The target is the RNase III domain of ribonuclease 3 from Nitrobacter winogradskyi.

Target sequence: MAAIEQRLGHTFADISLLTTAFTHVSALKSSRGRCDSYQRLEFLGDHVLGLVVSDMLYRAFPKADEGELSKRLADLVRKETCIDVAKSLDLQEGVKLGAVGAGAGARLRRSVLGDICEAVIGAVYLDGG

Starting minibinder sequence: SPEAARQAKRRREGKLLLAAKVEVYRELMGSTSLRAISSYRMGWEIIIAIWRHYGLDDLADQLMGYHDELKAHHEALQAQ

Predicted starting complex, target first:
């Protein structure tokens, strides 16, 4: 976790946020585990990223209408981009998958990595307070 | 060619995005809000990744320079 914090440039006051951000639901033992996986943090992180990128677009393209801004936003925050960011930060080494998730192949692992990128953004947002 | 036109468009728009980032950079370097600083830094990671994917490494390197300064500011605030 310390190496991941170094790469993020953020030291967590509540490290459980980072642990949760890396936890796929398949790694949890019980049926109540959905709240202890990254999904809620991913939801938050998606909106944090959307806000920040929207602000950047608003400033950069003052003559673009709302429809054009929306198209640019969707293009910039695609899943493939989040996967690339996660790879550039070496987040794959922190991923927690259960036996089902580990056996599902490279396609699932890539998808999970993109989700974790957003979950980490959500976690840093909450902890940065 | 159609690909060359798309690349030229990406470069033109990238320069506008970079200019806007310099404005935000100045605001954030004067800020103590870790939430604002961290959120924008993560958004910049997205933009840098996009530019590297499309071979716009000169733009990515310039934004990374500002990002690295902001990251140091972030770390300094946490050390206080």
């Amino acid at each position: 976790m310390a190496a991941i914090e170094q790469r993020l440039g953020h030291t967590f006051a509540d490290i459980s946020l980072l642990t949760t951000a890396f936890t796929h639901v398949s790694a949890l033992k019980s049926s109540r585990g959905r709240c202890d996986s990254y999904q809620r943090l991913e939801f938050l992180g998606d909106h944090v990223l959307g806000l920040v990128v929207s602000d950047m677009l608003y400033r950069a393209f003052p003559k673009a209408d709302e429809g054009e801004l929306s198209k640019r936003l969707a293009d910039l925050v695609r899943k493939e981009t989040c996967i690339d960011v996660a790879k550039s930060l070496d987040l794959q080494e922190g991923v927690k998958l259960g036996a089902v998730g580990a056996g599902a192949g490279a396609r699932l692992r890539r998808s999970v990595l993109g989700d974790i990128c957003e979950a980490v953004i959500g976690a840093v947002y909450l902890d940065g307070g | 060619s159609p690909e060359a036109a798309r690349q030229a468009k990406r470069r033109r728009e990238g320069k506008l995005l970079l200019a806007a980032k310099v404005e935000v950079y100045r605001e954030l370097m004067g800020s103590t809000s870790l939430r604002a600083i961290s959120s924008y830094r993560m958004g910049w990671e997205i933009i840098i990744a996009i530019w590297r994917h499309y071979g716009l490494d000169d733009l990515a390197d310039q934004l990374m320079g500002y990002h690295d300064e902001l990251k140091a500011h972030h770390e300094a605030l946490q050390a206080q």

Every structure and every effect on binding described here is computed, not measured.

Step 1. Which direction does the affinity for the target move with the binder replacement Glu13Ala?

Result: Downward, by prediction, so the starting design remains the baseline, the best design so far. Glu13, in the binder's first helix, rests against target Phe61 and forms a salt bridge with target Arg72. Alanine is short and uncharged and probably offers less to both, though the variant cannot be placed reliably on the target.

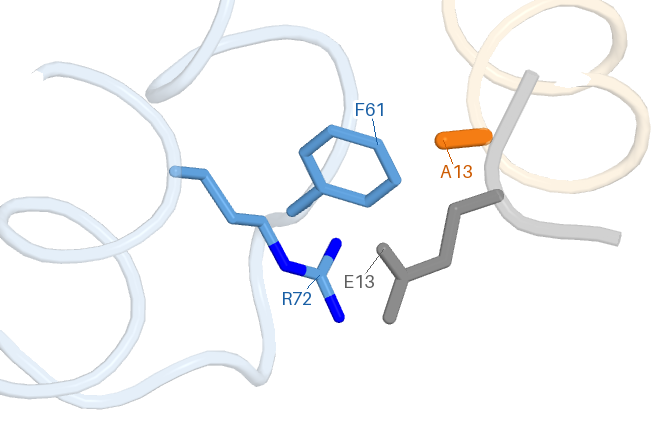
Glu13Ala, with the old side chain in gray, the new one in orange and target Phe61 and Arg72 in blue. The close-ups each come from a single predicted structure, whose polar contacts are dashed; some don't hold up in repeat predictions, and the text doesn't count them.

Step 2. How is the thermodynamic favourability of binding affected by Arg41Asn?

Result: It is predicted to fall sharply, and the baseline stands. Arg41, in the binder's second helix, hydrogen-bonds to the backbone of target Leu8. Asparagine can also donate hydrogen bonds but may be too short to reach. The variant's position is too uncertain to confirm this.

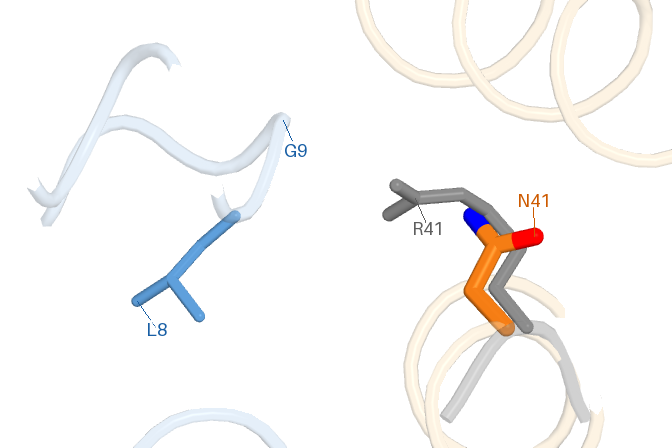
Arg41Asn near target Leu8 and Gly9, with the variant laid onto the earlier design's pose.

Step 3. Would Val24Gln + Ala49His strengthen how the binder grips the target?

Result: No, the modelled grip is far weaker, and neither replacement is kept. In the baseline, first-helix Val24 lies against target Arg59, while second-helix Ala49 just grazes target Asp84 and Val85. Both new side chains are larger and more polar, so crowding is plausible, but no dependable complex emerges and neither can be singled out.

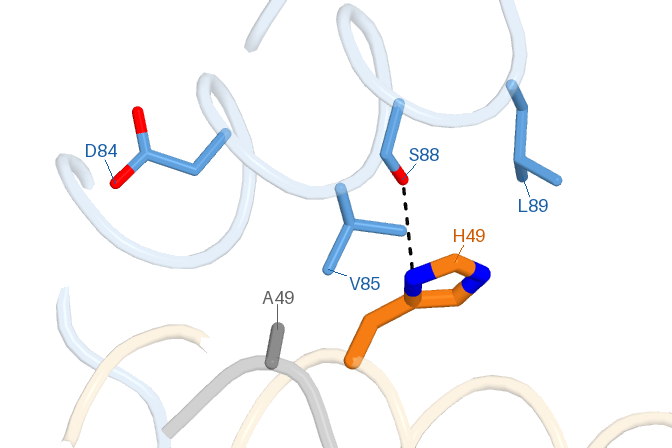
Ala49His with target Asp84, Val85, Ser88 and Leu89.

Step 4. Which way does affinity move with Tyr40Glu?

Result: Steeply downward in the prediction, so Tyr40 stays. This second-helix tyrosine sits against target Val52 and Asp55 and hydrogen-bonds to the latter. The variant has no clear docking position, but glutamate would remove the ring and bring a negative charge toward Asp55, both likely costs.

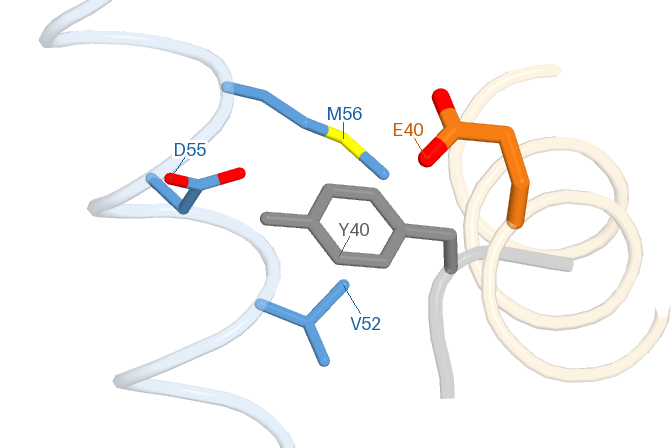
Tyr40Glu with target Val52, Asp55 and Met56.

Step 5. What does Tyr40Lys do to the favourability of binding?

Result: Computed favourability drops greatly, and the baseline is unchanged. Lysine could in principle pair with target Asp55, yet this variant also lacks a trustworthy placement. Since both charges fare badly, the site seems to depend on tyrosine's shape, its hydroxyl or both.

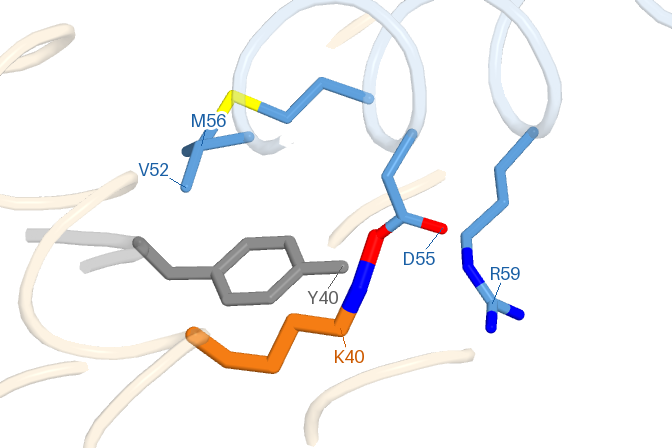
Tyr40Lys with target Val52, Asp55, Met56 and Arg59.

Step 6. Would Arg35Trp + Glu75Phe tighten the binder's grip?

Result: No, the predicted grip weakens, and the pair is dropped. Binder Arg35, in the second helix, touches target Tyr125 and Gly129 and hydrogen-bonds to the backbones of Tyr125 and Gly128. Tryptophan retains only the packing against Tyr125. In the third helix, Phe75 extends Glu75's contact with target Gly9 to Gln6 and His10. The lost hydrogen bonds may outweigh that added packing, but the replacements are not tested separately.

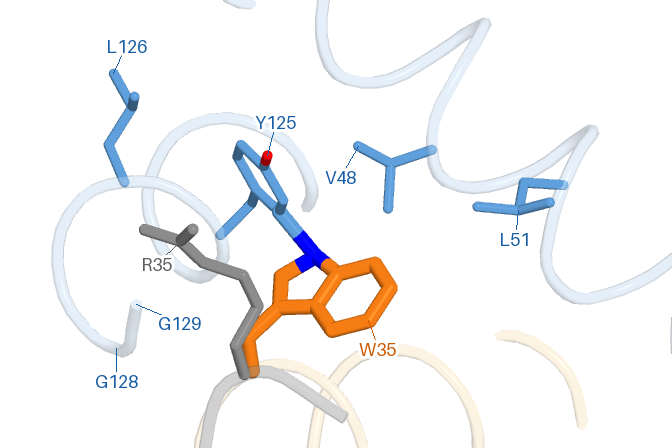
Arg35Trp with target residues including Tyr125, Gly128 and Gly129.

Step 7. In which direction does Arg41Met take the affinity?

Result: Far downward, as modelled, so Arg41 remains. Methionine is long and flexible, but its side chain cannot donate arginine's hydrogen bond to the backbone of target Leu8. Length alone appears insufficient, although the variant's own contacts are unresolved.

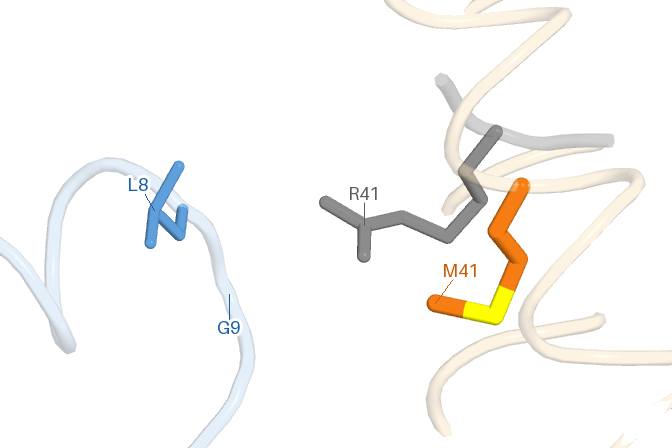
Arg41Met with target Leu8 and Gly9.

Step 8. How does the favourability of binding respond to Glu13Leu?

Result: It is predicted to go down a long way, and the baseline holds. Leucine gives up the salt bridge to target Arg72, though it might be expected to suit target Phe61. Without a credible model of this complex, the size of the loss is unexplained.

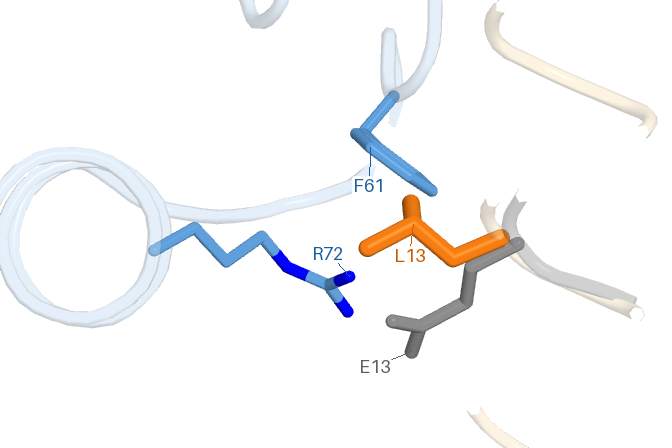
Glu13Leu near target Phe61 and Arg72, with the variant laid onto the earlier design's pose.

Step 9. Would Trp44Phe strengthen the binder's hold on the target?

Result: Yes, predicted binding is much stronger, and Trp44Phe enters the baseline. Both rings, at this second-helix position, lie against target Met56. Elsewhere, binder Arg35 loses its backbone hydrogen bond with target Gly128. The smaller ring may fit more comfortably, but the contacts themselves do not explain the gain.

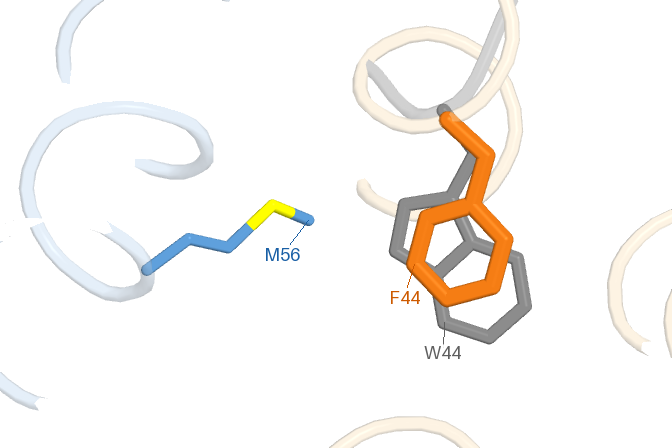
Trp44Phe with target Met56.

Step 10. Where does the affinity go with Ser38Ala?

Result: Downward, by computation, so Ser38 is retained. Either residue, in the binder's second helix, only brushes target Val124, and the variant even regains the backbone bond between binder Arg35 and target Gly128. The serine hydroxyl may matter, but these contacts do not show why.

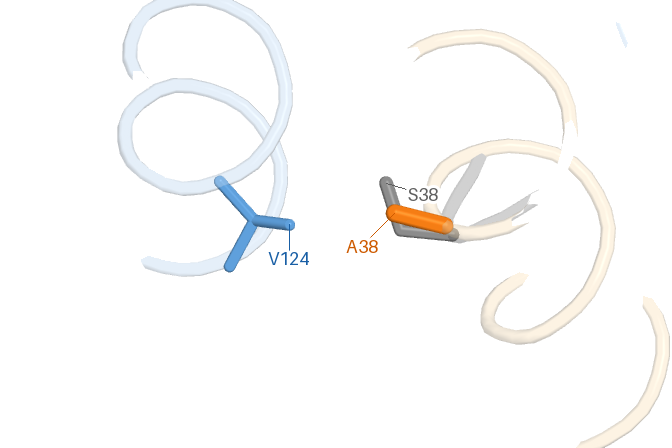
Ser38Ala with target Val124.

Step 11. How is the favourability of binding affected by Met42Phe?

Result: It goes up in the prediction, and Phe42 joins Phe44 in the baseline. From the second helix, Met42 rests on target Ile121. Phenylalanine keeps that contact and also reaches target Leu8 and Val124, suggesting that a broad, rigid ring fills this hydrophobic patch better than a slender chain.

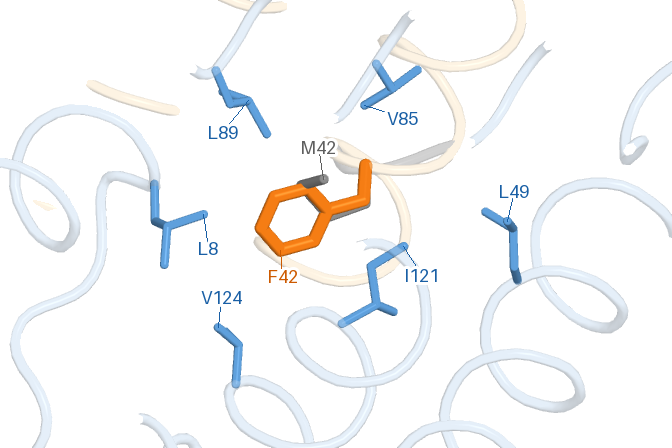
Met42Phe with target residues including Leu8, Ile121 and Val124.

Step 12. Would Arg41Leu give the binder a firmer grip?

Result: No, the computed grip is far weaker, and the replacement is discarded. The hydrogen bond to the backbone of target Leu8 disappears, and leucine finds no lasting contact in exchange. Binder Lys71 also shifts its hydrogen bond from the backbone of target Gln6 to that of Arg7. Together with asparagine and methionine, this suggests that position 41 needs both reach and a hydrogen-bond donor.

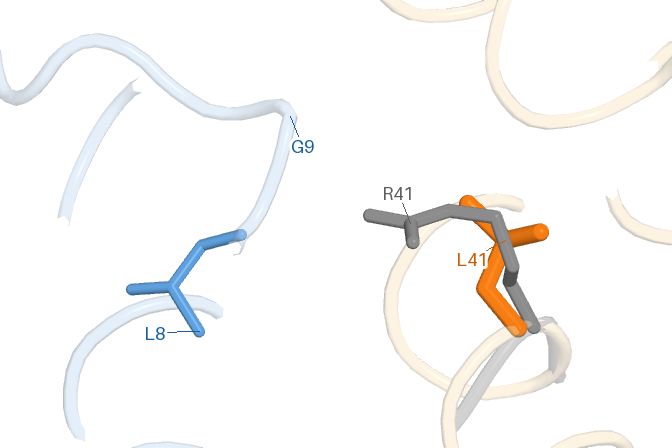
Arg41Leu with target Leu8 and Gly9.

Step 13. Which direction does affinity move with Ile47Leu?

Result: Sharply downward, the prediction says, so Ile47 stays. This second-helix residue leans on target Leu76. Leucine has the same size and similar hydrophobicity but branches farther from the backbone, so shape may be the issue. The variant cannot be positioned well enough to tell.

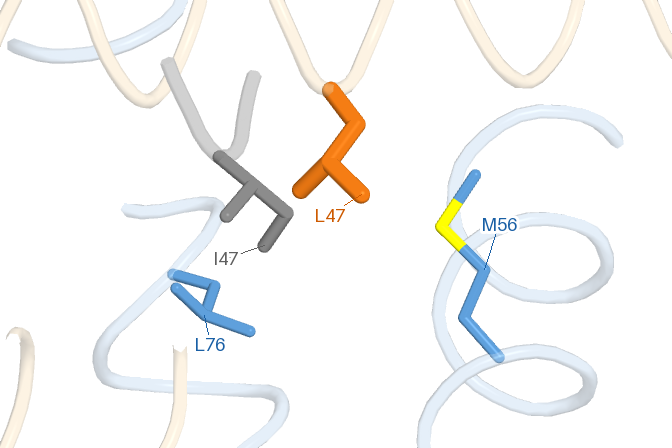
Ile47Leu with target Met56 and Leu76.

Step 14. What happens to the thermodynamic favourability of binding with Glu45Val?

Result: It falls greatly in the model, leaving the baseline as it is. Glu45, in the second helix, contacts target Val85, whereas valine contacts target Leu8 and the whole binder shifts. Binder Ile46 gains target Ile121, but binder Leu34 leaves target Gly128, and binder Arg35 loses its packing and hydrogen bond with target Tyr125. Binder Arg6 and Arg10 also approach target Arg78. The lost contacts and the repulsion between positive charges probably both contribute.

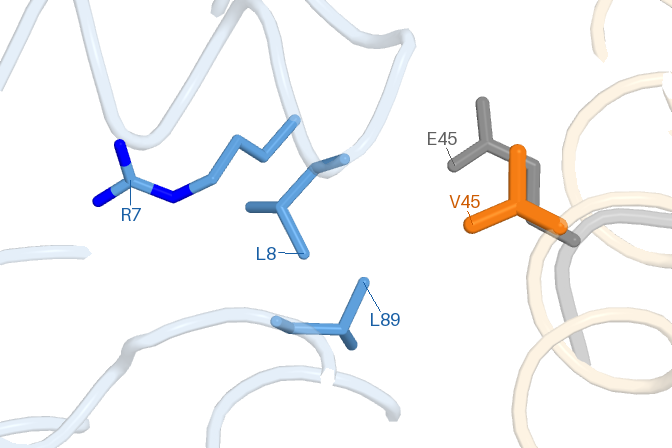
Glu45Val near target Arg7, Leu8 and Leu89, with the old binder laid onto the new pose.

Step 15. Would Ser39Tyr strengthen the grip on the target?

Result: No, binding is predicted to be much weaker, and Ser39 is kept. This second-helix serine makes only glancing contact with target Val48, Val52 and Tyr125. Light contact need not mean spare room, and tyrosine may simply be too bulky, though no reliable bound arrangement is available to check.

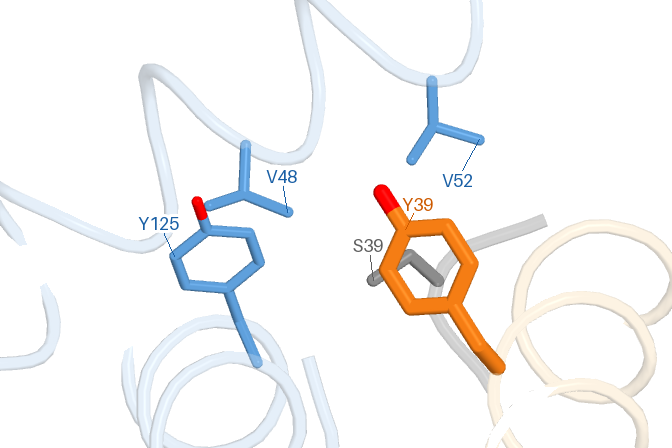
Ser39Tyr with target Val48, Val52 and Tyr125.

Step 16. Which way does the affinity shift with Glu27Asp + Tyr40Phe?

Result: Far downward, as computed, and neither is carried forward. First-helix Glu27 forms a salt bridge with target Arg59, which the shorter aspartate may struggle to reach. Binder Tyr40 now lies against target Val52, Asp55 and Met56, and phenylalanine lacks the hydroxyl that bonds to Asp55. The variant's placement is uncertain, and either replacement or both could be responsible.

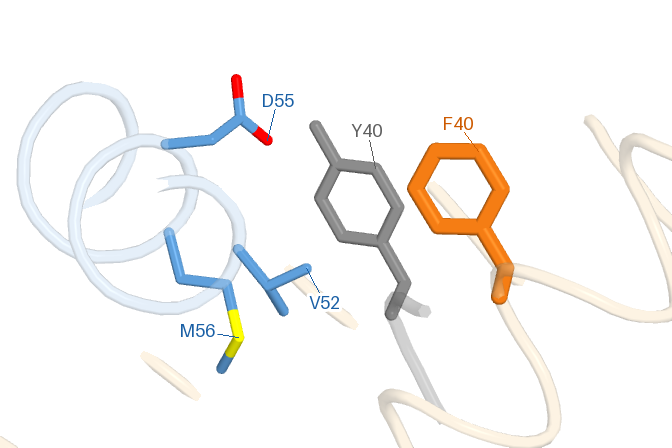
Tyr40Phe with target Val52, Asp55 and Met56.

Step 17. How is the favourability of binding affected by Lys21Ala + Ile50Thr?

Result: Predicted favourability rises, and both enter the baseline. In the first helix, Lys21 presses on target Met56, which alanine only skims. In the second, Thr50 keeps Ile50's contact with target Leu76 but not with Thr81. Binder Ala20 and Ile47 now meet Met56, Ile46 takes over from Ile47 at Leu76, and binder Leu34 loses target Gly128. The smaller side chains may let their neighbours settle more snugly, but neither replacement can be credited alone.

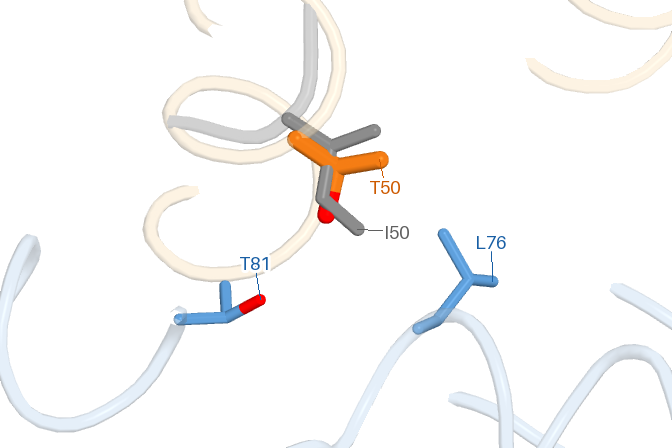
Ile50Thr with target Leu76 and Thr81.

Step 18. Would Glu13Ile strengthen how the binder grips the target?

Result: No, predicted binding stays roughly where it is, and the baseline keeps Glu13. Isoleucine loses the salt bridge but lies against both target Phe61 and Arg72. Binder Lys9 is no longer close to the like-charged Arg72, and binder Thr50 gains a hydrogen bond to the backbone of target Leu76. Binder Leu17 and Ala20 lose contact with target Ala60 and Met56, respectively. These changes may cancel, so the salt bridge appears replaceable here. Alanine and leucine are tested on a different baseline, which limits comparison.

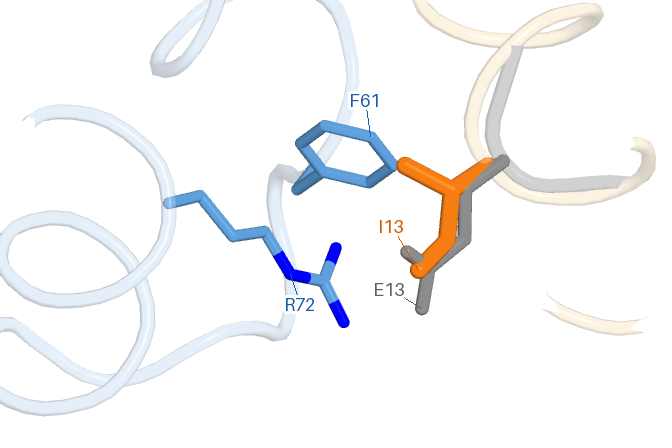
Glu13Ile with target Phe61 and Arg72.

The best design overall is the baseline from step 17, carrying Lys21Ala + Met42Phe + Trp44Phe + Ile50Thr. Its interface is modelled with confidence, and it is predicted to bind far better than the start.

Final sequence: SPEAARQAKRRREGKLLLAAAVEVYRELMGSTSLRAISSYRFGFEIIIATWRHYGLDDLADQLMGYHDELKAHHEALQAQ

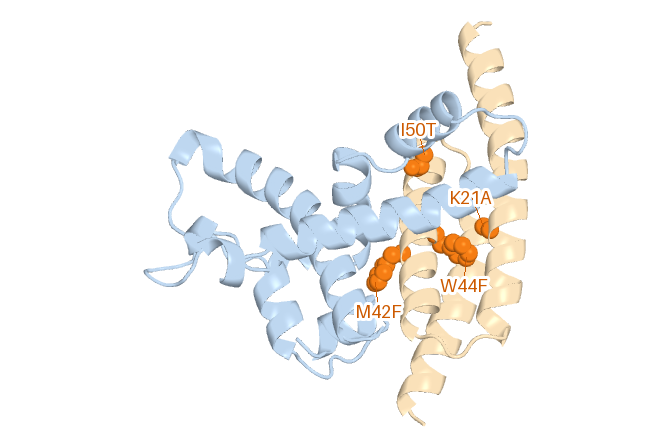
The whole final complex, with the target in pale blue, the binder in pale orange and the side chains that differ from the start as orange spheres.

Against this target, the predictions favour a second helix with closely fitted hydrophobic side chains: phenylalanine at 42 against target Leu8, Ile121 and Val124, and phenylalanine over tryptophan at 44 against target Met56. Isoleucine is preferred to leucine at 47, while Ile46, never varied, covers the target patch around Leu49, Leu76 and Cys82. The smaller Ala21 and Thr50 are favoured as a pair.

Around this core, the predictions favour tyrosine at 40 for target Asp55 and a long hydrogen-bond donor, arginine, at 41 for the backbone of target Leu8. Binder Glu27 and Arg35 look worth keeping, although each is changed only alongside another residue. Position 13, facing target Phe61 and Arg72, takes glutamate or, in the final design, isoleucine. The changes to avoid are a charge at 40, a shorter or nonpolar side chain at 41, a bulky ring at 39, alanine at 38 and valine at 45.